# Tuning a minibinder against a TetR/AcrR family regulator

The surface our binder covers is a patchwork of helices and loops, rich in proline and other nonpolar residues, with a few charges among them. It belongs to a TetR/AcrR family transcriptional regulator from Mycobacteriales. Every structure and every outcome we discuss is computed, not measured.

Here is the target: MASHPPPDRPAELKGDARRDRWHSHRASVRAELIEATIRAIDAHGADLSIDDVVKTAGIPRPKLYRFFGDKVELLAAVSGRVQELIVARVTPHLDPTGPVRDAVRTALSAYIELVAERPNLFHFIVSSQVVTSFGAARLLEDGRPLSDTVADFFSGVLRLRGANGDNTQFVVDSMLGAIGLGVLRWLNEPVITARELTDELTAFAWGALSATAAARGLTLDPDAPLLPIPQLRERTRPSR

And here is the starting binder, 69 residues long: MSFEEWAKSLSKEQLKDYIKLKANHAKFRYGFKKADDYIKKIENIGDAEEILKILLDFLEKFEEDIEKQ

Folding the sequences together gives this model.
Amino acid sequence: MASHPPPDRPAELKGDARRDRWHSHRASVRAELIEATIRAIDAHGADLSIDDVVKTAGIPRPKLYRFFGDKVELLAAVSGRVQELIVARVTPHLDPTGPVRDAVRTALSAYIELVAERPNLFHFIVSSQVVTSFGAARLLEDGRPLSDTVADFFSGVLRLRGANGDNTQFVVDSMLGAIGLGVLRWLNEPVITARELTDELTAFAWGALSATAAARGLTLDPDAPLLPIPQLRERTRPSR
Amino acid sequence: MSFEEWAKSLSKEQLKDYIKLKANHAKFRYGFKKADDYIKKIENIGDAEEILKILLDFLEKFEEDIEKQ
């Protein structure tokens, strides 16, 4: 008997536009609070309190709590954002058409440069991943963008080369975890150059990836293009 | 073998993998704004020849975008 009238009139569109502006504003403020917390980490280190965030960022404590229920929720959001920064620095170097060892090297070089530029963010990520089981489980669920990015890339390459691409996340997580500890060690004991560290960790990462491919029947050539290089010159090009 | 001949030898799943890999690279390395549109466009297509046409269109549009930079 009773039913909703169809909401396909301009009045419904006006209501949706107002809700979109409210959500956009709230998302913008939330993003500002996250960036302010990142600045506090850069300035004061990974082991900051809510009071440190409030003081450094100039944010009233009640405003902060309107967006985050507690410190764990805030730091999980910050961890997610820091992971996005890492992905943004690394992903441009994941070229599926260039030599795979070069892609690994340039990605690692970019990662190590980011760590050297902003060491407190790296310490924050590592520290948050070794927190208590409850806190660690929440942060790990929010902080997988880099692992998923690399695993999806490697899986796609394997499948394109006719190999099994399933379940690469375990070797990728293992590889990234080991690299993270190696970079942490280097940051605390910089007895070799960043270039030397990059060379060492490239050899390690290549070993993990090439062994995984070989176990799946694919021999990777470190110096060959990962996929056939497209040559589109057969298409007509305008005379210049 | 030309790139188009090589691409014709791929399964529909492999063509989708190629588009996803190369479009993500174009997005993150070069800021190619249409990358996600191409990835979404192929999600529900089951015809390999249609996916191949989308791949070739993507590569052409990406090359044009790079030349404008």

The binder's helix 2 runs past target residues T91 to T97 and F153 to L160, while helices 1 and 4 meet the stretch from L227 onward. Any residue numbered above 69 is the target's. We compare each design with the current lead, initially the starting binder.

## L21->A and E63->M

Due to L21->A and E63->M, the predicted interaction is severely undermined. L21, in helix 2, nestles against the target's P96, F153, G156 and V157, whereas E63, in helix 4, has no stable partner. The mutant cannot be placed reliably on the target. Shrinking leucine plausibly empties a nonpolar hollow, but we cannot separate the two mutations, and we keep neither.

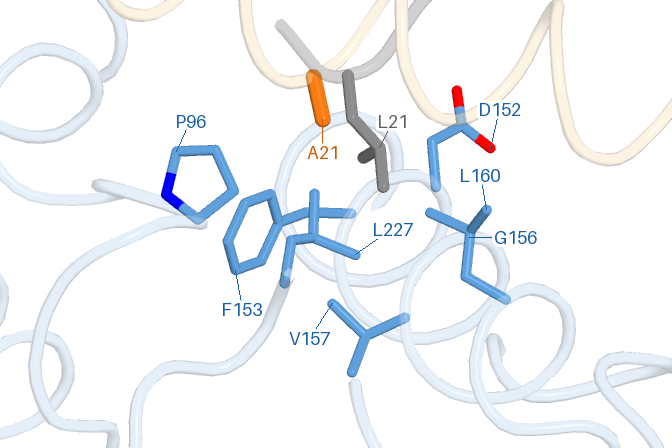
Here is L21->A near P96, F153, G156 and V157, with the old side chain gray, the new one orange and target residues blue. Each close-up shows one of several predicted models, with close polar atoms joined by dashes; the discussion ignores those that don't recur across predictions.

## L21->I

Binding after L21->I is predicted to be about the same. Isoleucine preserves leucine's nonpolar bulk and its contacts, and also reaches the target's L227. The binder shifts, adding some packing but losing the hydrogen bond from its K22 to T97. Perhaps these cancel. We stay with the starting binder.

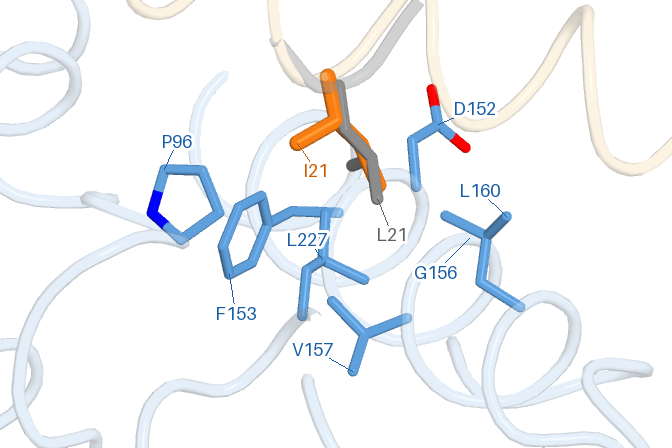
We see L21->I among the target's P96, F153, G156, V157 and L227.

## K22->R and R29->Y

The variant with K22->R and R29->Y should bind less tightly than the current lead. Both sit in helix 2. K22 forms a salt bridge with the target's D95 and a hydrogen bond with T97. Arginine still leans on T97, but loses both bonds and lies near the positive R233. Position 29 touches P92 either way, so suspicion falls on the arginine, though it is not tested alone. We drop both.

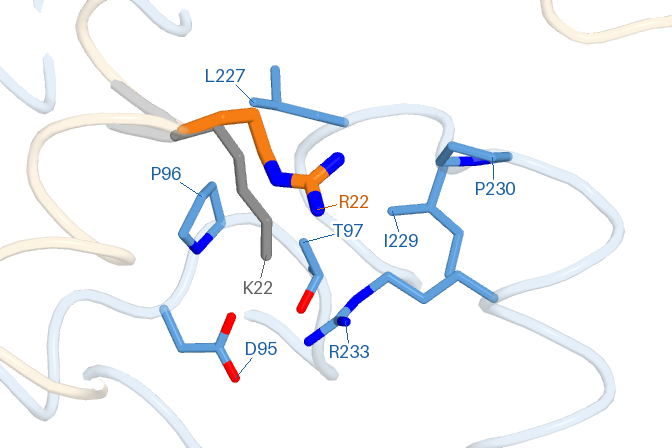
This is K22->R, with the target's D95, T97 and R233 nearby.

## W6->Y

W6->Y likely favors complex formation. Either ring, projecting from helix 1, rests on the target's P228, and proline is a good partner for an aromatic face. The differences lie elsewhere in the binder: F3 reaches I229, Y18 hydrogen-bonds to the backbone of P228, and K22 touches P96. The smaller ring may let its neighbors settle closer. This design becomes the current lead.

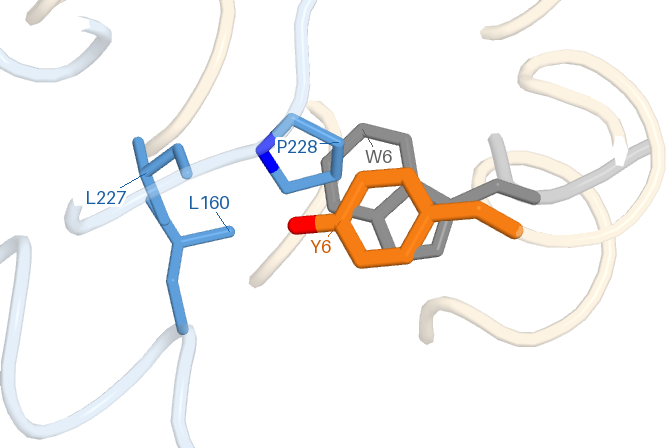
W6->Y is shown beside the target's L160, L227 and P228.

## F3->H

Once F3->H is in the sequence, predicted affinity is far lower. In helix 1, F3 spreads across the target's P228, I229 and P230. Histidine retains only P230, adding a hydrogen bond to its backbone. The binder moves, and despite some new packing, Y18 loses its bond to P228, L21 leaves P96, and K22 parts from D95. A smaller, polar ring seems a poor anchor on this greasy stretch. F3 stays.

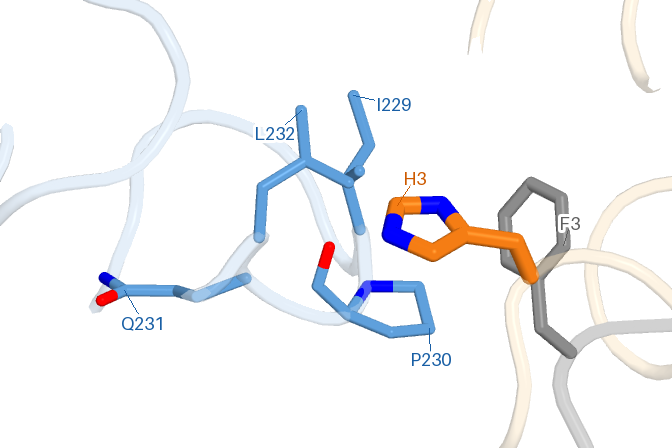
F3->H appears near the target's I229, P230 and L232, with the old binder laid onto the new pose.

## H25->S

The binder is changed by H25->S, and the predicted result is a major impairment of binding. H25, in helix 2, lies against the target's D95 and P96, while serine only grazes L94 and D95. The binder's F3 also lets go of P228 and I229, and K22 of P96. Serine is probably too short to support the binder here, so we keep histidine.

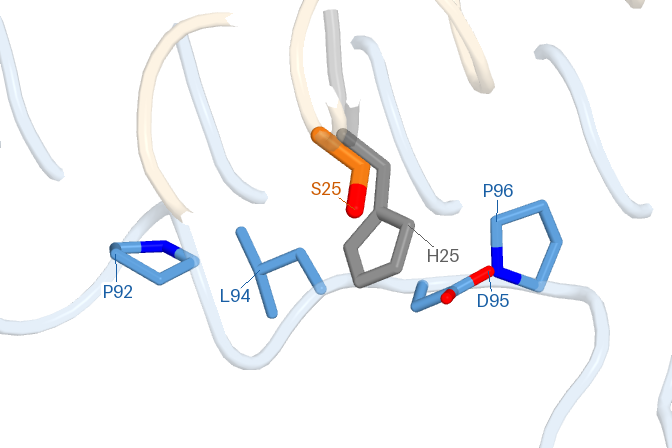
Here is H25->S next to the target's P92, L94, D95 and P96.

## K22->M and F28->N

Due to K22->M and F28->N, both in helix 2, the modelled interaction is reinforced. Methionine gives up lysine's salt bridge to D95, hydrogen bond to T97 and contact with P96. It still touches T97 and now reaches the target's L227 and I229, which suit a flexible, nonpolar chain. N28 retains phenylalanine's contact with T91 but not P92. Meanwhile the binder's L21 slips off P96, and H25 hydrogen-bonds to D95, perhaps compensating for lysine. The credit belongs to the pair, and both enter the current lead.

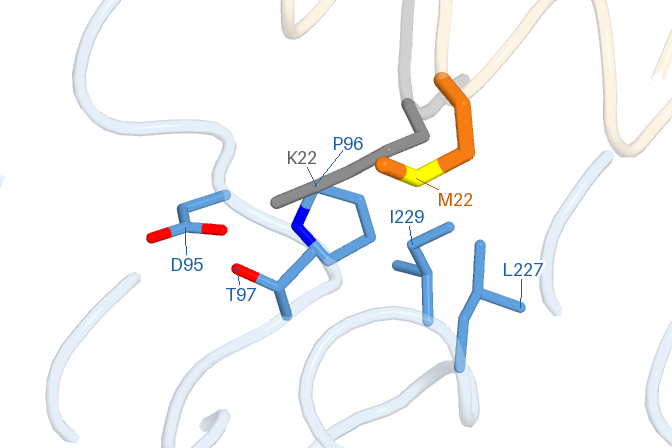
We see K22->M with the target's D95, T97, L227 and I229.

## Y18->A and H25->L

Binding after Y18->A and H25->L is expected to be about the same. In helix 2, alanine retains tyrosine's contact with the target's L227 but loses L160. Leucine covers D95 and P96 as histidine does, without the hydrogen bond, and the binder's L21 trades V157 for P96. Recalling serine, we might infer that bulk matters more than hydrogen bonding at position 25, although the two mutations could be offsetting each other. Neither goes forward.

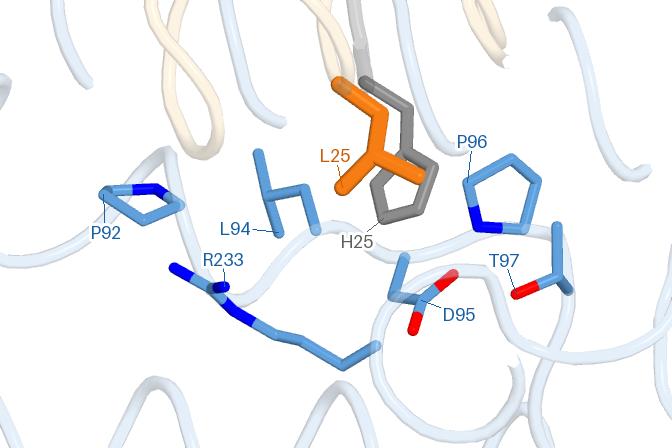
H25->L is shown by the target's L94, D95, P96 and T97.

## Y6->W and L59->G

The variant with Y6->W and L59->G should bind less tightly than the current lead. The restored tryptophan has no lasting target contact, whereas tyrosine sits on P228. Position 59, in helix 4, only brushes L232 either way, but glycine tends to destabilize helices. Either mutation could contribute, and the result agrees with the earlier preference for tyrosine. We discard both.

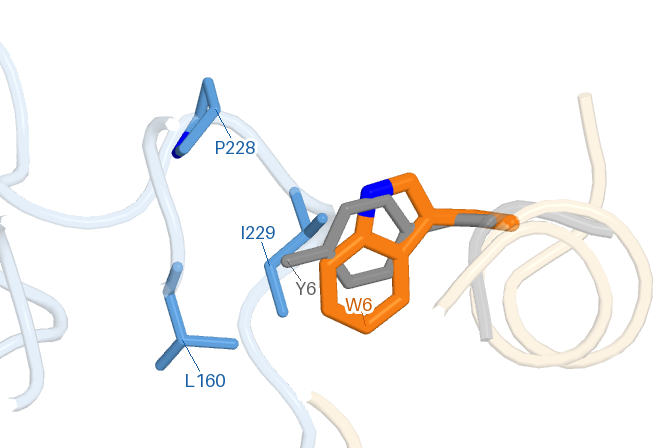
This is Y6->W near the target's L160, P228 and I229.

## D17->N

D17->N likely disfavors complex formation. D17, in helix 2, touches the target's R159 and L160 and forms a salt bridge with R159. Asparagine keeps the packing and adds G156, but has no charge for the bridge. The binder's Q14 also switches its hydrogen bond from the backbone of R159 to that of L160. Since the two side chains are similar in size, charge is the likely explanation. Aspartate stays.

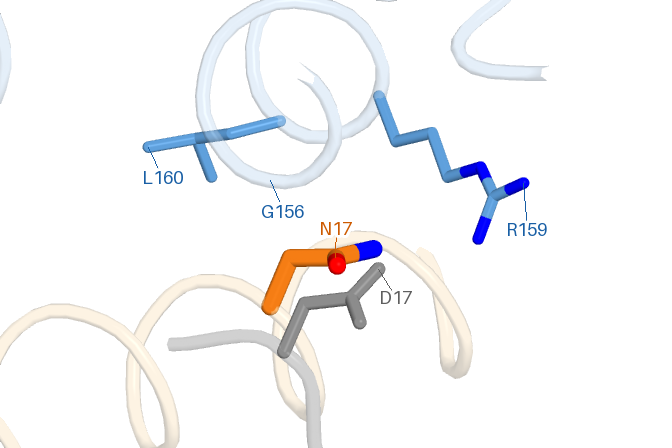
Here is D17->N with the target's G156, R159 and L160.

## D17->Y and Y18->M

Once D17->Y and Y18->M are in the sequence, computed affinity is much lower. Y17 touches and hydrogen-bonds to the target's R159, but forfeits the salt bridge and the contact with L160. M18 meets L160 and L227 just as tyrosine does. The binder's Q14 switches partners again, and M22 leaves T97. The missing charge is once more a suspect, though we cannot assign the larger drop to either mutation. The current lead stands.

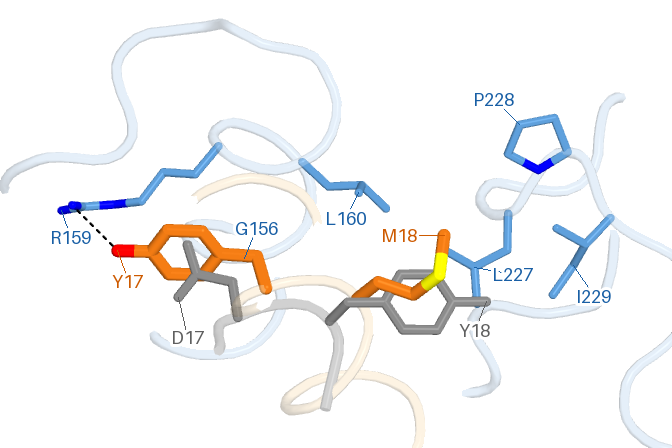
D17->Y and Y18->M appear with the target's R159, L160 and L227.

## L21->I, revisited

The binder is changed by L21->I again, and what follows this time is a predicted enhancement of binding. In the current lead, leucine touches the target's F153, G156, V157 and L227, but not P96. Isoleucine holds that set and recovers P96. In the starting binder, leucine already reached P96, which may be why the same mutation made little difference there. We carry I21 forward.

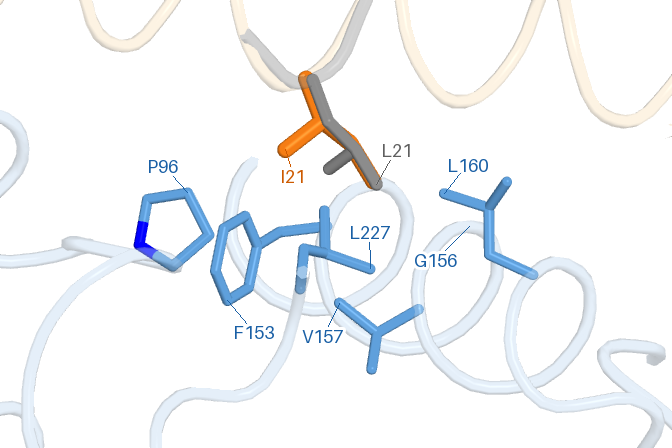
We see L21->I surrounded by the target's P96, F153, G156, V157 and L227.

## Y6->Q and E63->Q

Due to Y6->Q and E63->Q, the predicted interaction is undermined. Y6 rests on the target's P228, and E63 by now touches L232 and forms a salt bridge with R235. Neither glutamine finds a stable partner. The binder shifts, and its D17 comes off L160. With a ring and a charge removed together, this design cannot tell us which matters more. We keep neither mutation.

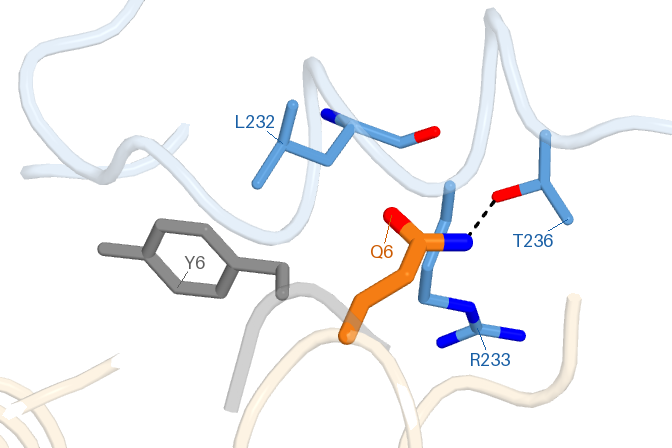
Y6->Q is shown with the target's L232, R233 and T236, the old binder laid onto the new pose.

## L59->F and E63->Q

Binding after L59->F and E63->Q is modelled as roughly the same. In helix 4, phenylalanine touches the target's P230 as leucine does. Q63 loses the bridge to R235, but stays on L232, packs against R233 and hydrogen-bonds to its backbone. The binder's M22 also picks up P96 and L227. Glutamine can evidently be accommodated here, which points to Y6->Q in the previous design without proving it responsible. The current lead is unchanged.

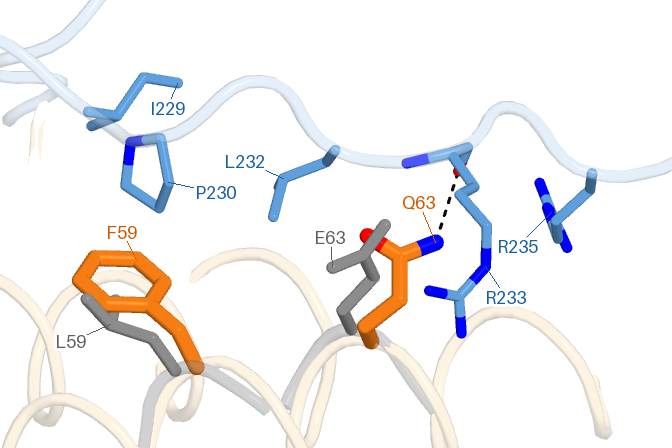
Here are L59->F and E63->Q beside the target's P230, L232, R233 and R235.

## E63->W

The E63->W variant should bind about as well as the current lead. Tryptophan stays against the target's L232 and exchanges the R235 salt bridge for packing on R233. Either the bridge contributes little or the broad ring makes up for it. We retain glutamate.

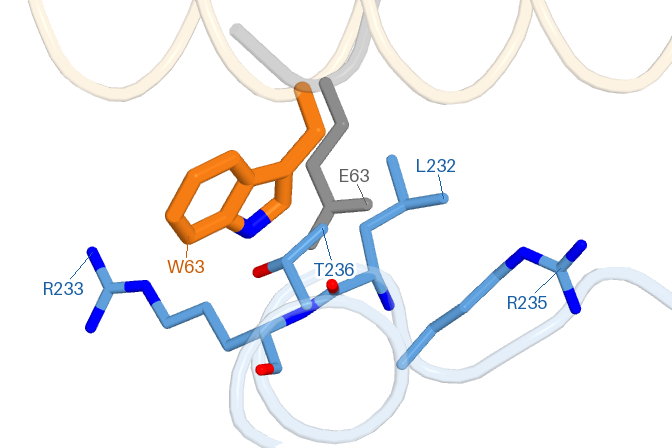
This is E63->W near the target's L232, R233 and R235.

## What this target wants

Our best design carries W6->Y, L21->I, K22->M and F28->N. It is predicted to bind far better than the starting binder, and its modelled interface is a confident one.

Its sequence is: MSFEEYAKSLSKEQLKDYIKIMANHAKNRYGFKKADDYIKKIENIGDAEEILKILLDFLEKFEEDIEKQ

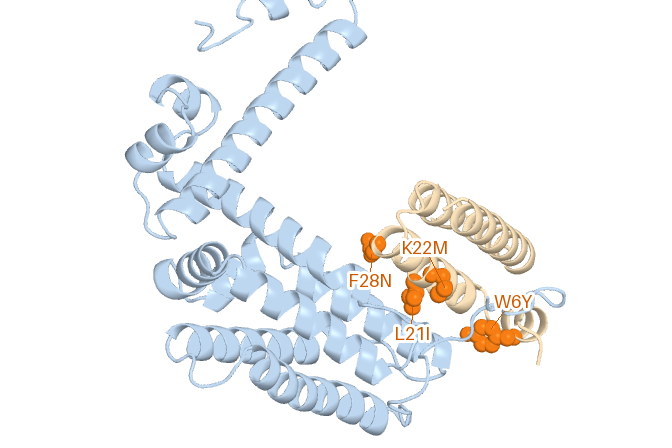
The whole final complex has the target in pale blue, the binder in pale orange and the side chains that differ from the start as orange spheres.

The predictions favor an interface carried by the binder's helices 1 and 2. In helix 1, they prefer phenylalanine at 3, across the target's P228 to P230, and tyrosine over tryptophan at 6, on P228. In helix 2, they favor a negative charge at 17, facing R159, and a branched nonpolar side chain at 21, among P96, F153, G156, V157 and L227. Position 25 seems to need enough bulk to cover D95 and P96. Methionine at 22, reaching toward I229, is favored in combination with asparagine at 28. Positions 18 and 63 look more permissive.

The predictions argue against histidine at 3, serine at 25 and a neutral residue at 17. Less certainly, since these came paired with other mutations, they also discourage alanine at 21, arginine at 22, glutamine at 6 and glycine at 59.